Client: The target is a bacterial glutaredoxin: MAKVVIYTVDYCPYCNKAKKLLKEKCIEFEDHDITANETEGRKQLGEMLGIEGRVSVPQIIINGKHIGGYTDLKALDESGKLDELFNSPTN

The starting nanobody, numbered sequentially along its chain, is: EVQLVESGGGLVQTGDSLRLSCAASGSSSSTYLMAWFRQAPGKQRELVARVHLNGRIDYADFAKVRFTISRDTAKQTVYLQMSSLRPEDTAVYYCAVKELFTSYWGQGTQVTVSS

The two are predicted to dock like this:
């Protein structure tokens, strides 16, 4: 079963949409809420992910692979590839 | 919490190759930013190479040609292939994993390159 990690801030609508999508597909995930240290959290998240400039939320990682944000997760779901990852162990 | 175990160091001659390995383990271990650093006696610890979560790789200038970092996500392991080793590469090589607000370090593996 795929391991999902998501980085969020509590006021972010797309963060909530991402979590809703995962819950609807019965996918467990680890939520890292950075609201309390948002400025530094976004800076470190960008460095960790390899993103230059401003990093957006949510940021979604599945089996250690950076998927992107909500729109990327939704595209992955619409193509059927999210379901394929759910049925595959870690590469 | 992430635990890191480096291996593959040793004594080699100038021009030799070595491959370092670093295995990450722990209850919440997933592949994040993984890196190799090195520290020669009396010098500051310096980055050698790192692989970001999105697959982007950065090398220090001295490492760009001679060293290759790679990652096996299934084993949560990062490698450093070192070729054309020189005496100035002599150092303790450390594996590091960066999570948000936290960095984890291994104990290091000694690489000694004789002339």

Consultant: Every structure and outcome discussed here is a computed prediction, plausible but unconfirmed by measurement.

Client: The first mutant combines S30G and Y32N. Binder S30 grazes target K3 and V5, while Y32 rests against target M48. What is your verdict on binding?

Consultant: Favourable; predicted binding goes up, and this becomes the current lead. G30 and N32 only brush target G64 and M48, respectively. Binder T31 gains a hydrogen bond to target Y7, while binder R56 loses one to the target backbone. The smaller residues may let CDR1 settle differently, though neither earns the credit alone.

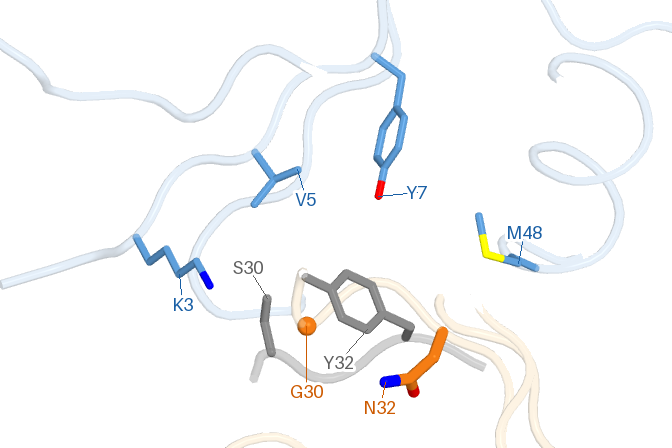
S30G and Y32N near target K3, Y7 and M48, with old side chains gray, new ones orange and target residues blue. Each close-up shows one of several predicted models, with close polar atoms joined by dashes; only those that persist from model to model count as bonds in the text.

Client: Binder K98 forms a salt bridge with target E47. Is binding preserved, improved or reduced following K98F?

Consultant: Preserved, in the predictions, so the current lead stays. F98 just reaches target M48, and the salt bridge is gone, suggesting that this charge pair is dispensable.

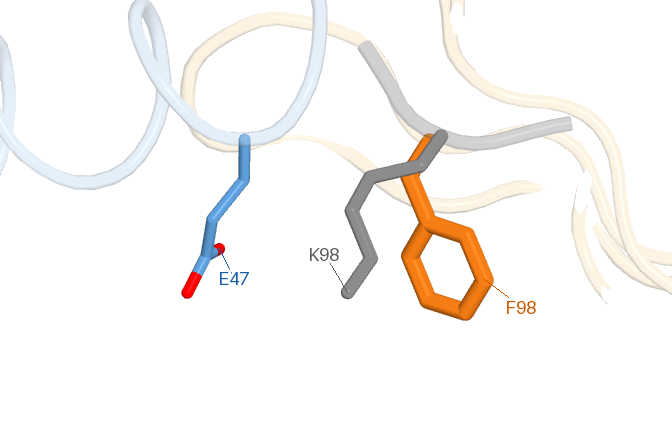
K98F beside target E47.

Client: Binder T31 hydrogen-bonds to target Y7 and nestles against Y7, M48 and I61. Does T31L make the binder less sticky?

Consultant: Yes, it is predicted to be less sticky. Leucine only skims those residues. It lacks threonine's hydroxyl and is probably too bulky to sit as close.

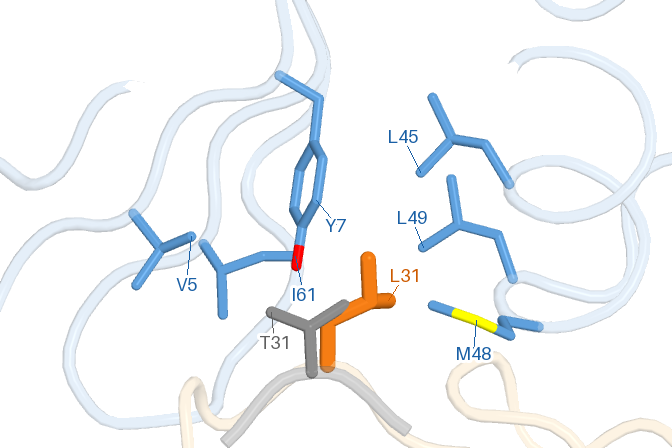
T31L among target Y7, M48 and I61.

Client: Binder L53 lies against target L49 and I61, its backbone hydrogen-bonded to that of target M48. How do you judge L53R?

Consultant: Very unfavourable; computed binding drops sharply, with no reliable placement of the binder. A long, charged side chain likely suits this hydrophobic patch poorly.

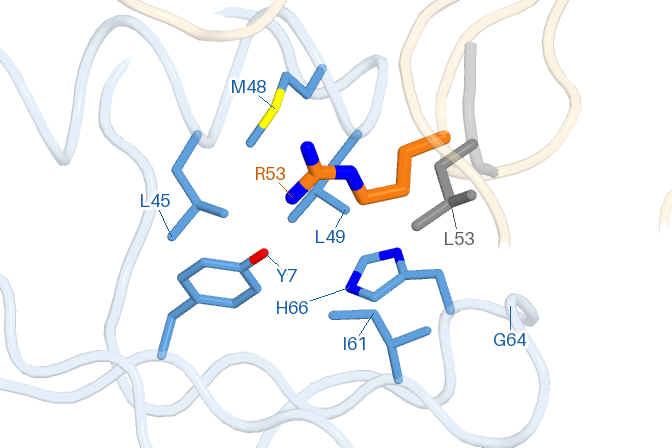
L53R laid onto the earlier design's pose, near target M48, L49 and I61.

Client: Next, L53M comes with F101I. Binder F101 lines target N37, E40, G41 and Q44, with a backbone hydrogen bond to Q44. How does binding fare?

Consultant: It is predicted to be greatly reduced. No dependable complex emerges, so contacts cannot explain why, though reshaping two hydrophobic anchors together may spoil the fit.

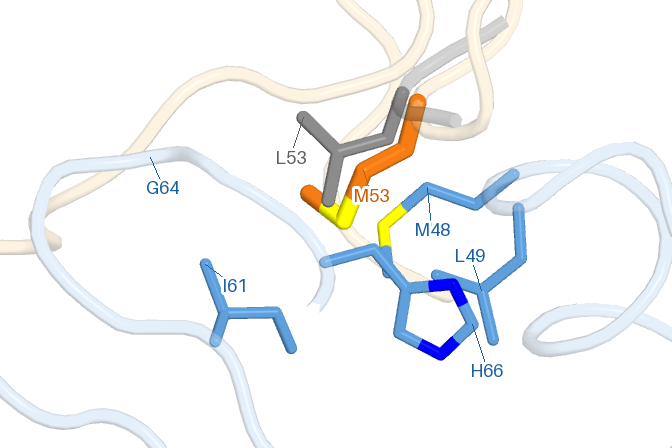
L53M near target M48, L49 and I61.

Client: T31N and L53S alter the binder residues facing target Y7 and L49, respectively. Is this mutant less sticky?

Consultant: Yes, far less, as modelled, and its position on the target is uncertain. Two polar replacements plausibly cover the hydrophobic surface poorly.

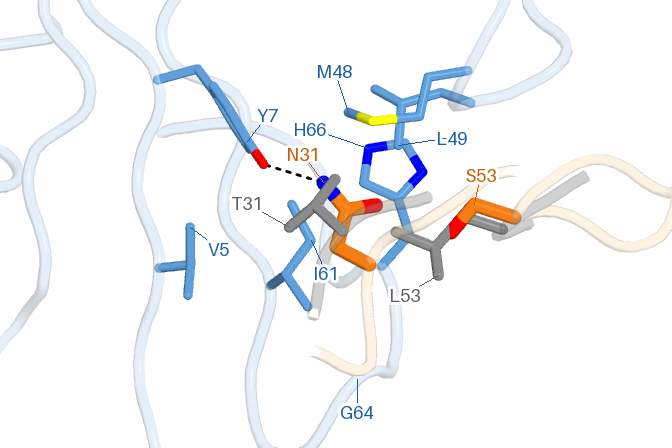
T31N and L53S with target Y7, M48, L49 and I61.

Client: Binder S28 brushes target K3, while N54 hydrogen-bonds to the backbone of target L49 and G50. What is the verdict on S28R with N54L?

Consultant: Unfavourable; expected binding goes down. R28 grazes target E30. L54 keeps the backbone-to-backbone bond and meets target L49, I51 and H66, but cannot make asparagine's side-chain hydrogen bonds. That may contribute, along with packing lost at binder T31, R56 and L100.

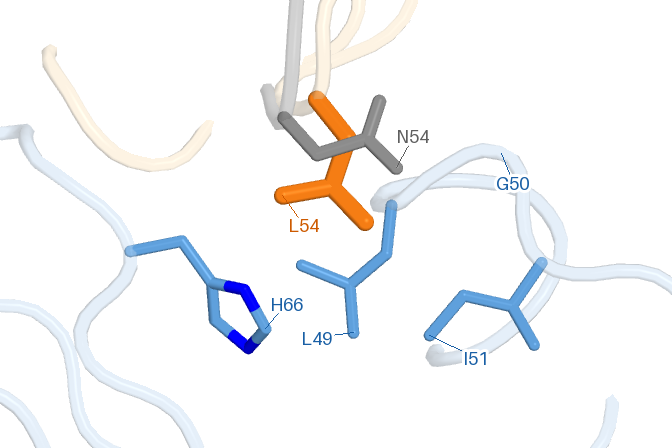
N54L beside target L49, G50, I51 and H66.

Client: Binder G30 lightly touches target G64, and K98 pairs with target E47. What happens to binding with G30S and K98V?

Consultant: The prediction is that it falls. S30 still skims target G64, and V98 trades the salt bridge for a faint contact with target M48. Since K98F tolerates losing that bridge, the cause may be valine's shape or the loss of glycine's flexibility.

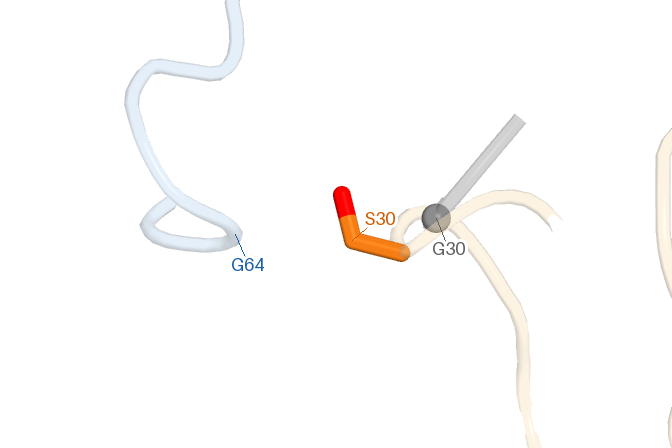
G30S beside target G64.

Client: Binder H52 hydrogen-bonds to the backbone of target E47 and leans on target G50. Does H52S cost any stickiness?

Consultant: No, it is predicted to be stickier and joins the current lead. S52 makes only glancing contact with target E47 through G50, which does not explain the gain. Perhaps a smaller residue eases crowding.

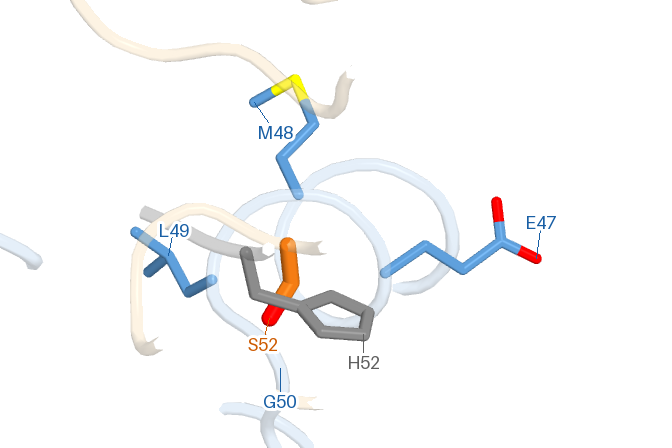
H52S alongside target E47, M48, L49 and G50.

Client: Binder R50 now just reaches target E47, while L100 sits against target Y7, G41 and M48. How would you rate R50P with L100Y?

Consultant: Strongly unfavourable; predicted binding plunges, leaving no trustworthy bound arrangement. Proline may distort the strand leading into CDR2, or tyrosine may crowd leucine's site.

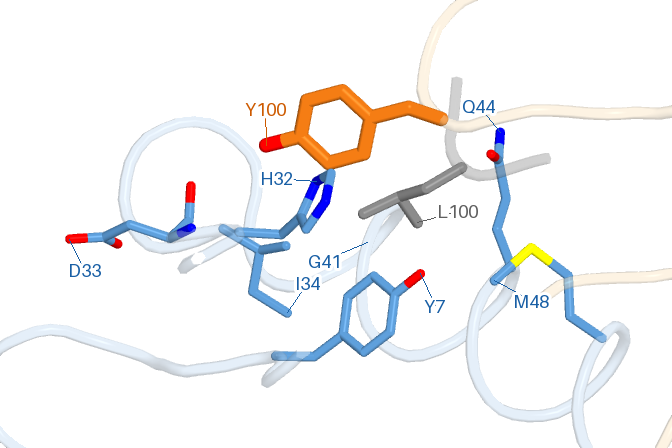
L100Y laid onto the earlier design's pose, near target Y7, G41 and M48.

Client: Binder S29 skims target K3, V5, Y7 and H32, and T31 still bonds to target Y7. Is binding preserved, improved or reduced following S29E and T31F?

Consultant: Greatly reduced, by prediction. E29 lands near the like-charged target E30, F31 finds no lasting contact, and binder S28 loses its backbone bond to target K3. Repulsion and bulk probably outweigh binder N32's new contacts with target Y7 and M48.

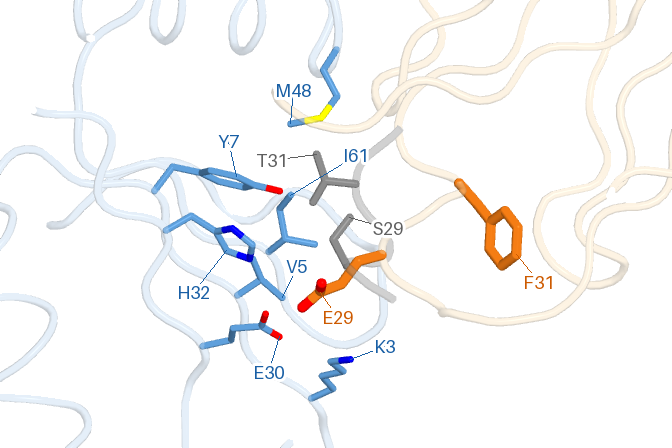
S29E and T31F near target K3, Y7, E30 and M48.

Client: L53I and L100T replace the leucines facing target L49 and I61, and target Y7, G41 and M48, respectively. Does the binder become less sticky?

Consultant: Yes, it is expected to be much less sticky, and its placement is unresolved. Both replacements branch close to the backbone and may fit poorly, with threonine also offering less hydrophobic surface.

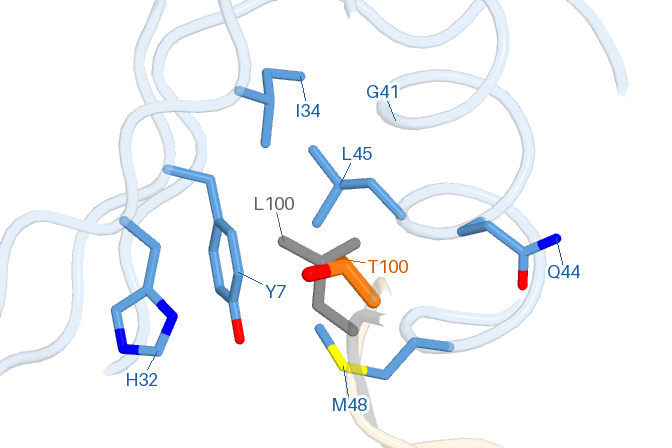
L100T among target Y7, I34, G41 and M48.

Client: Binder L33 rests on target E47 and M48, and R50 grazes that same E47. Your verdict on L33I with R50I?

Consultant: Very unfavourable; computed binding falls steeply. I33 keeps both partners, while I50 has no stable contact. Such modest contact changes do not explain so large a loss.

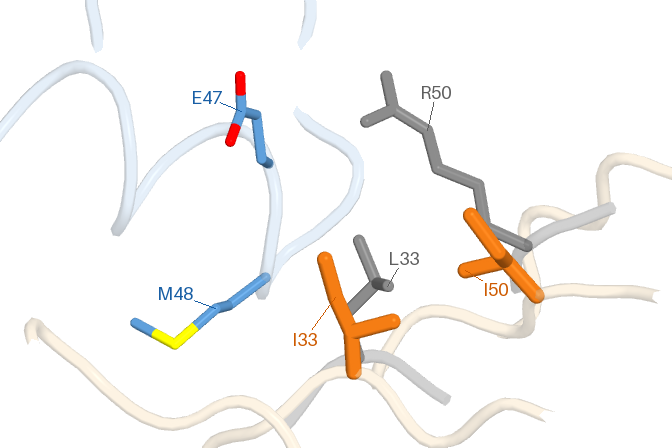
L33I and R50I beside target E47 and M48.

Client: Binder S29 lightly meets the surface around target K3 and Y7, as S52 does along target E47 to G50. Where do S29R and S52W leave binding?

Consultant: Far lower in the predictions, with no credible complex to inspect. Tryptophan crowding position 52 would fit the H52S result, but arginine may contribute too.

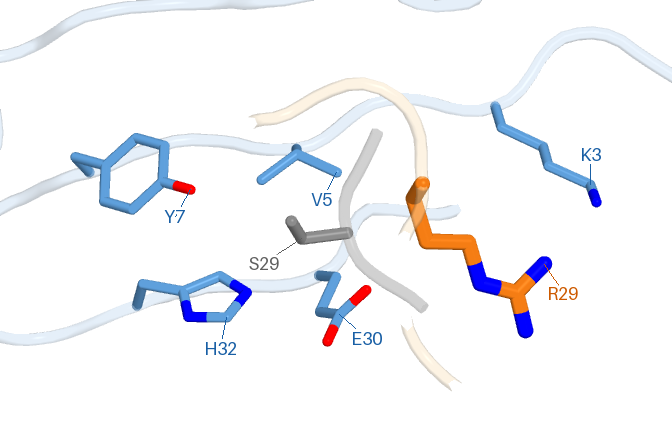
S29R near target K3, Y7, E30 and H32.

Client: Now L53M is paired with F101L, changing the residues against target L49 and I61 and along target N37 to Q44. Is this mutant less sticky?

Consultant: Yes, far less, as computed, despite extra contacts from binder S52 and L100. M53 retains leucine's partners, whereas L101 keeps only the backbone bond to target Q44. Lost aromatic packing is the likelier cause, though neither substitution is tested alone.

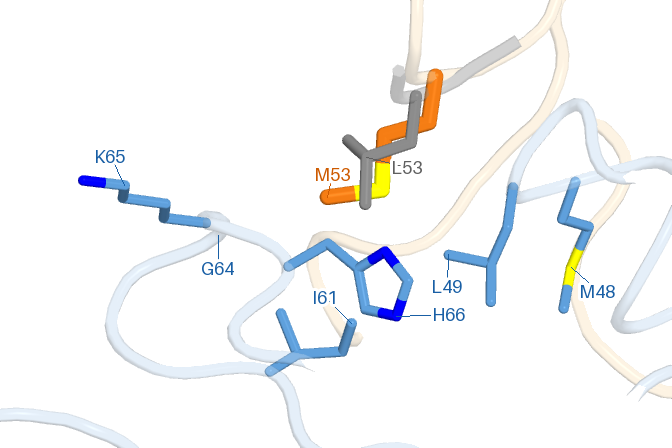
L53M with target M48, L49, I61 and H66.

Client: Binder T31 bonds to target Y7 and touches target M48, while F101 covers target N37, E40, G41 and Q44. What verdict would you give T31A with F101W?

Consultant: Highly favourable; predicted binding rises sharply, making this the current lead. A31 bonds to target Y7 through its backbone and fits against target Y7, M48 and L49. W101 keeps phenylalanine's contacts and adds target I34. Binder S52 and N54 gain hydrogen bonds to target L49 and H66, respectively, although bonds to target K3 and G50 disappear. A closer CDR1 fit and a broader ring may both help.

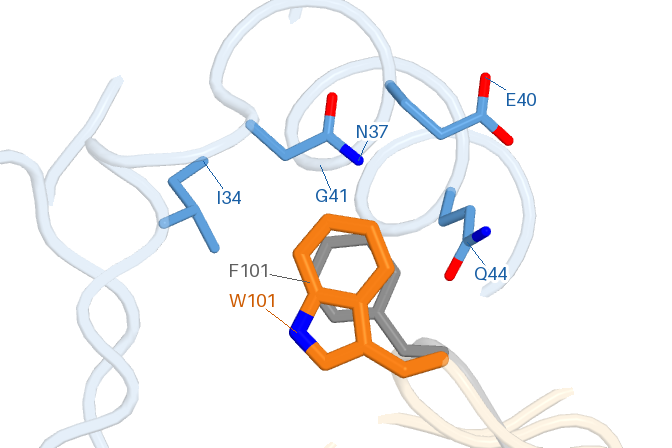
F101W against target I34, N37, E40, G41 and Q44.

Client: Binder L33 now rests on target M48. Is binding preserved, improved or reduced following L33F?

Consultant: Preserved, as modelled, so the current lead keeps leucine. F33 contacts target E47 and M48, while binder K98 loses its salt bridge. There appears to be room for a ring, without a net benefit.

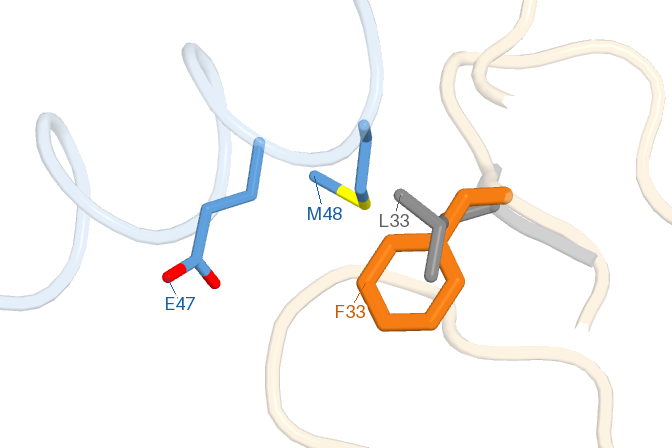
L33F beside target E47 and M48.

Client: Which design is best overall?

Consultant: The one carrying S30G, T31A, Y32N, H52S and F101W, predicted to bind far better than the start, with a confidently modelled interface: EVQLVESGGGLVQTGDSLRLSCAASGSSSGANLMAWFRQAPGKQRELVARVSLNGRIDYADFAKVRFTISRDTAKQTVYLQMSSLRPEDTAVYYCAVKELWTSYWGQGTQVTVSS

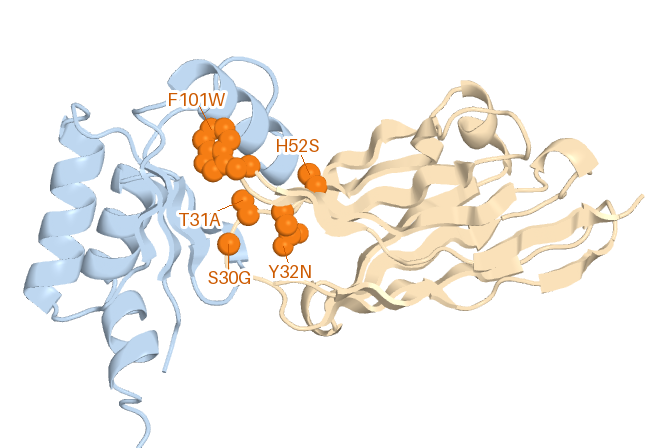
The whole final complex, with the target pale blue, the binder pale orange and side chains that differ from the start as orange spheres.

Client: What does this target want from a binder?

Consultant: The predictions favor snug hydrophobic cover of target Y7, M48, L49 and I61, supplied by binder A31, L33, L53 and L100, plus a broad aromatic residue at 101 spanning target I34 to Q44. They also favor small residues at binder 31 and 52, and an asparagine at 54 that hydrogen-bonds to target L49 and H66. Binder R56 and K98 form salt bridges with target E52 and E47, though the latter bridge seems optional.

They argue against bulk at binder 31 and arginine at 53. With less certainty, because the substitutions come in pairs, they also discourage charge at 29, a large ring at 52, aliphatic residues at 101, and replacing R50 or the leucines at 53 and 100.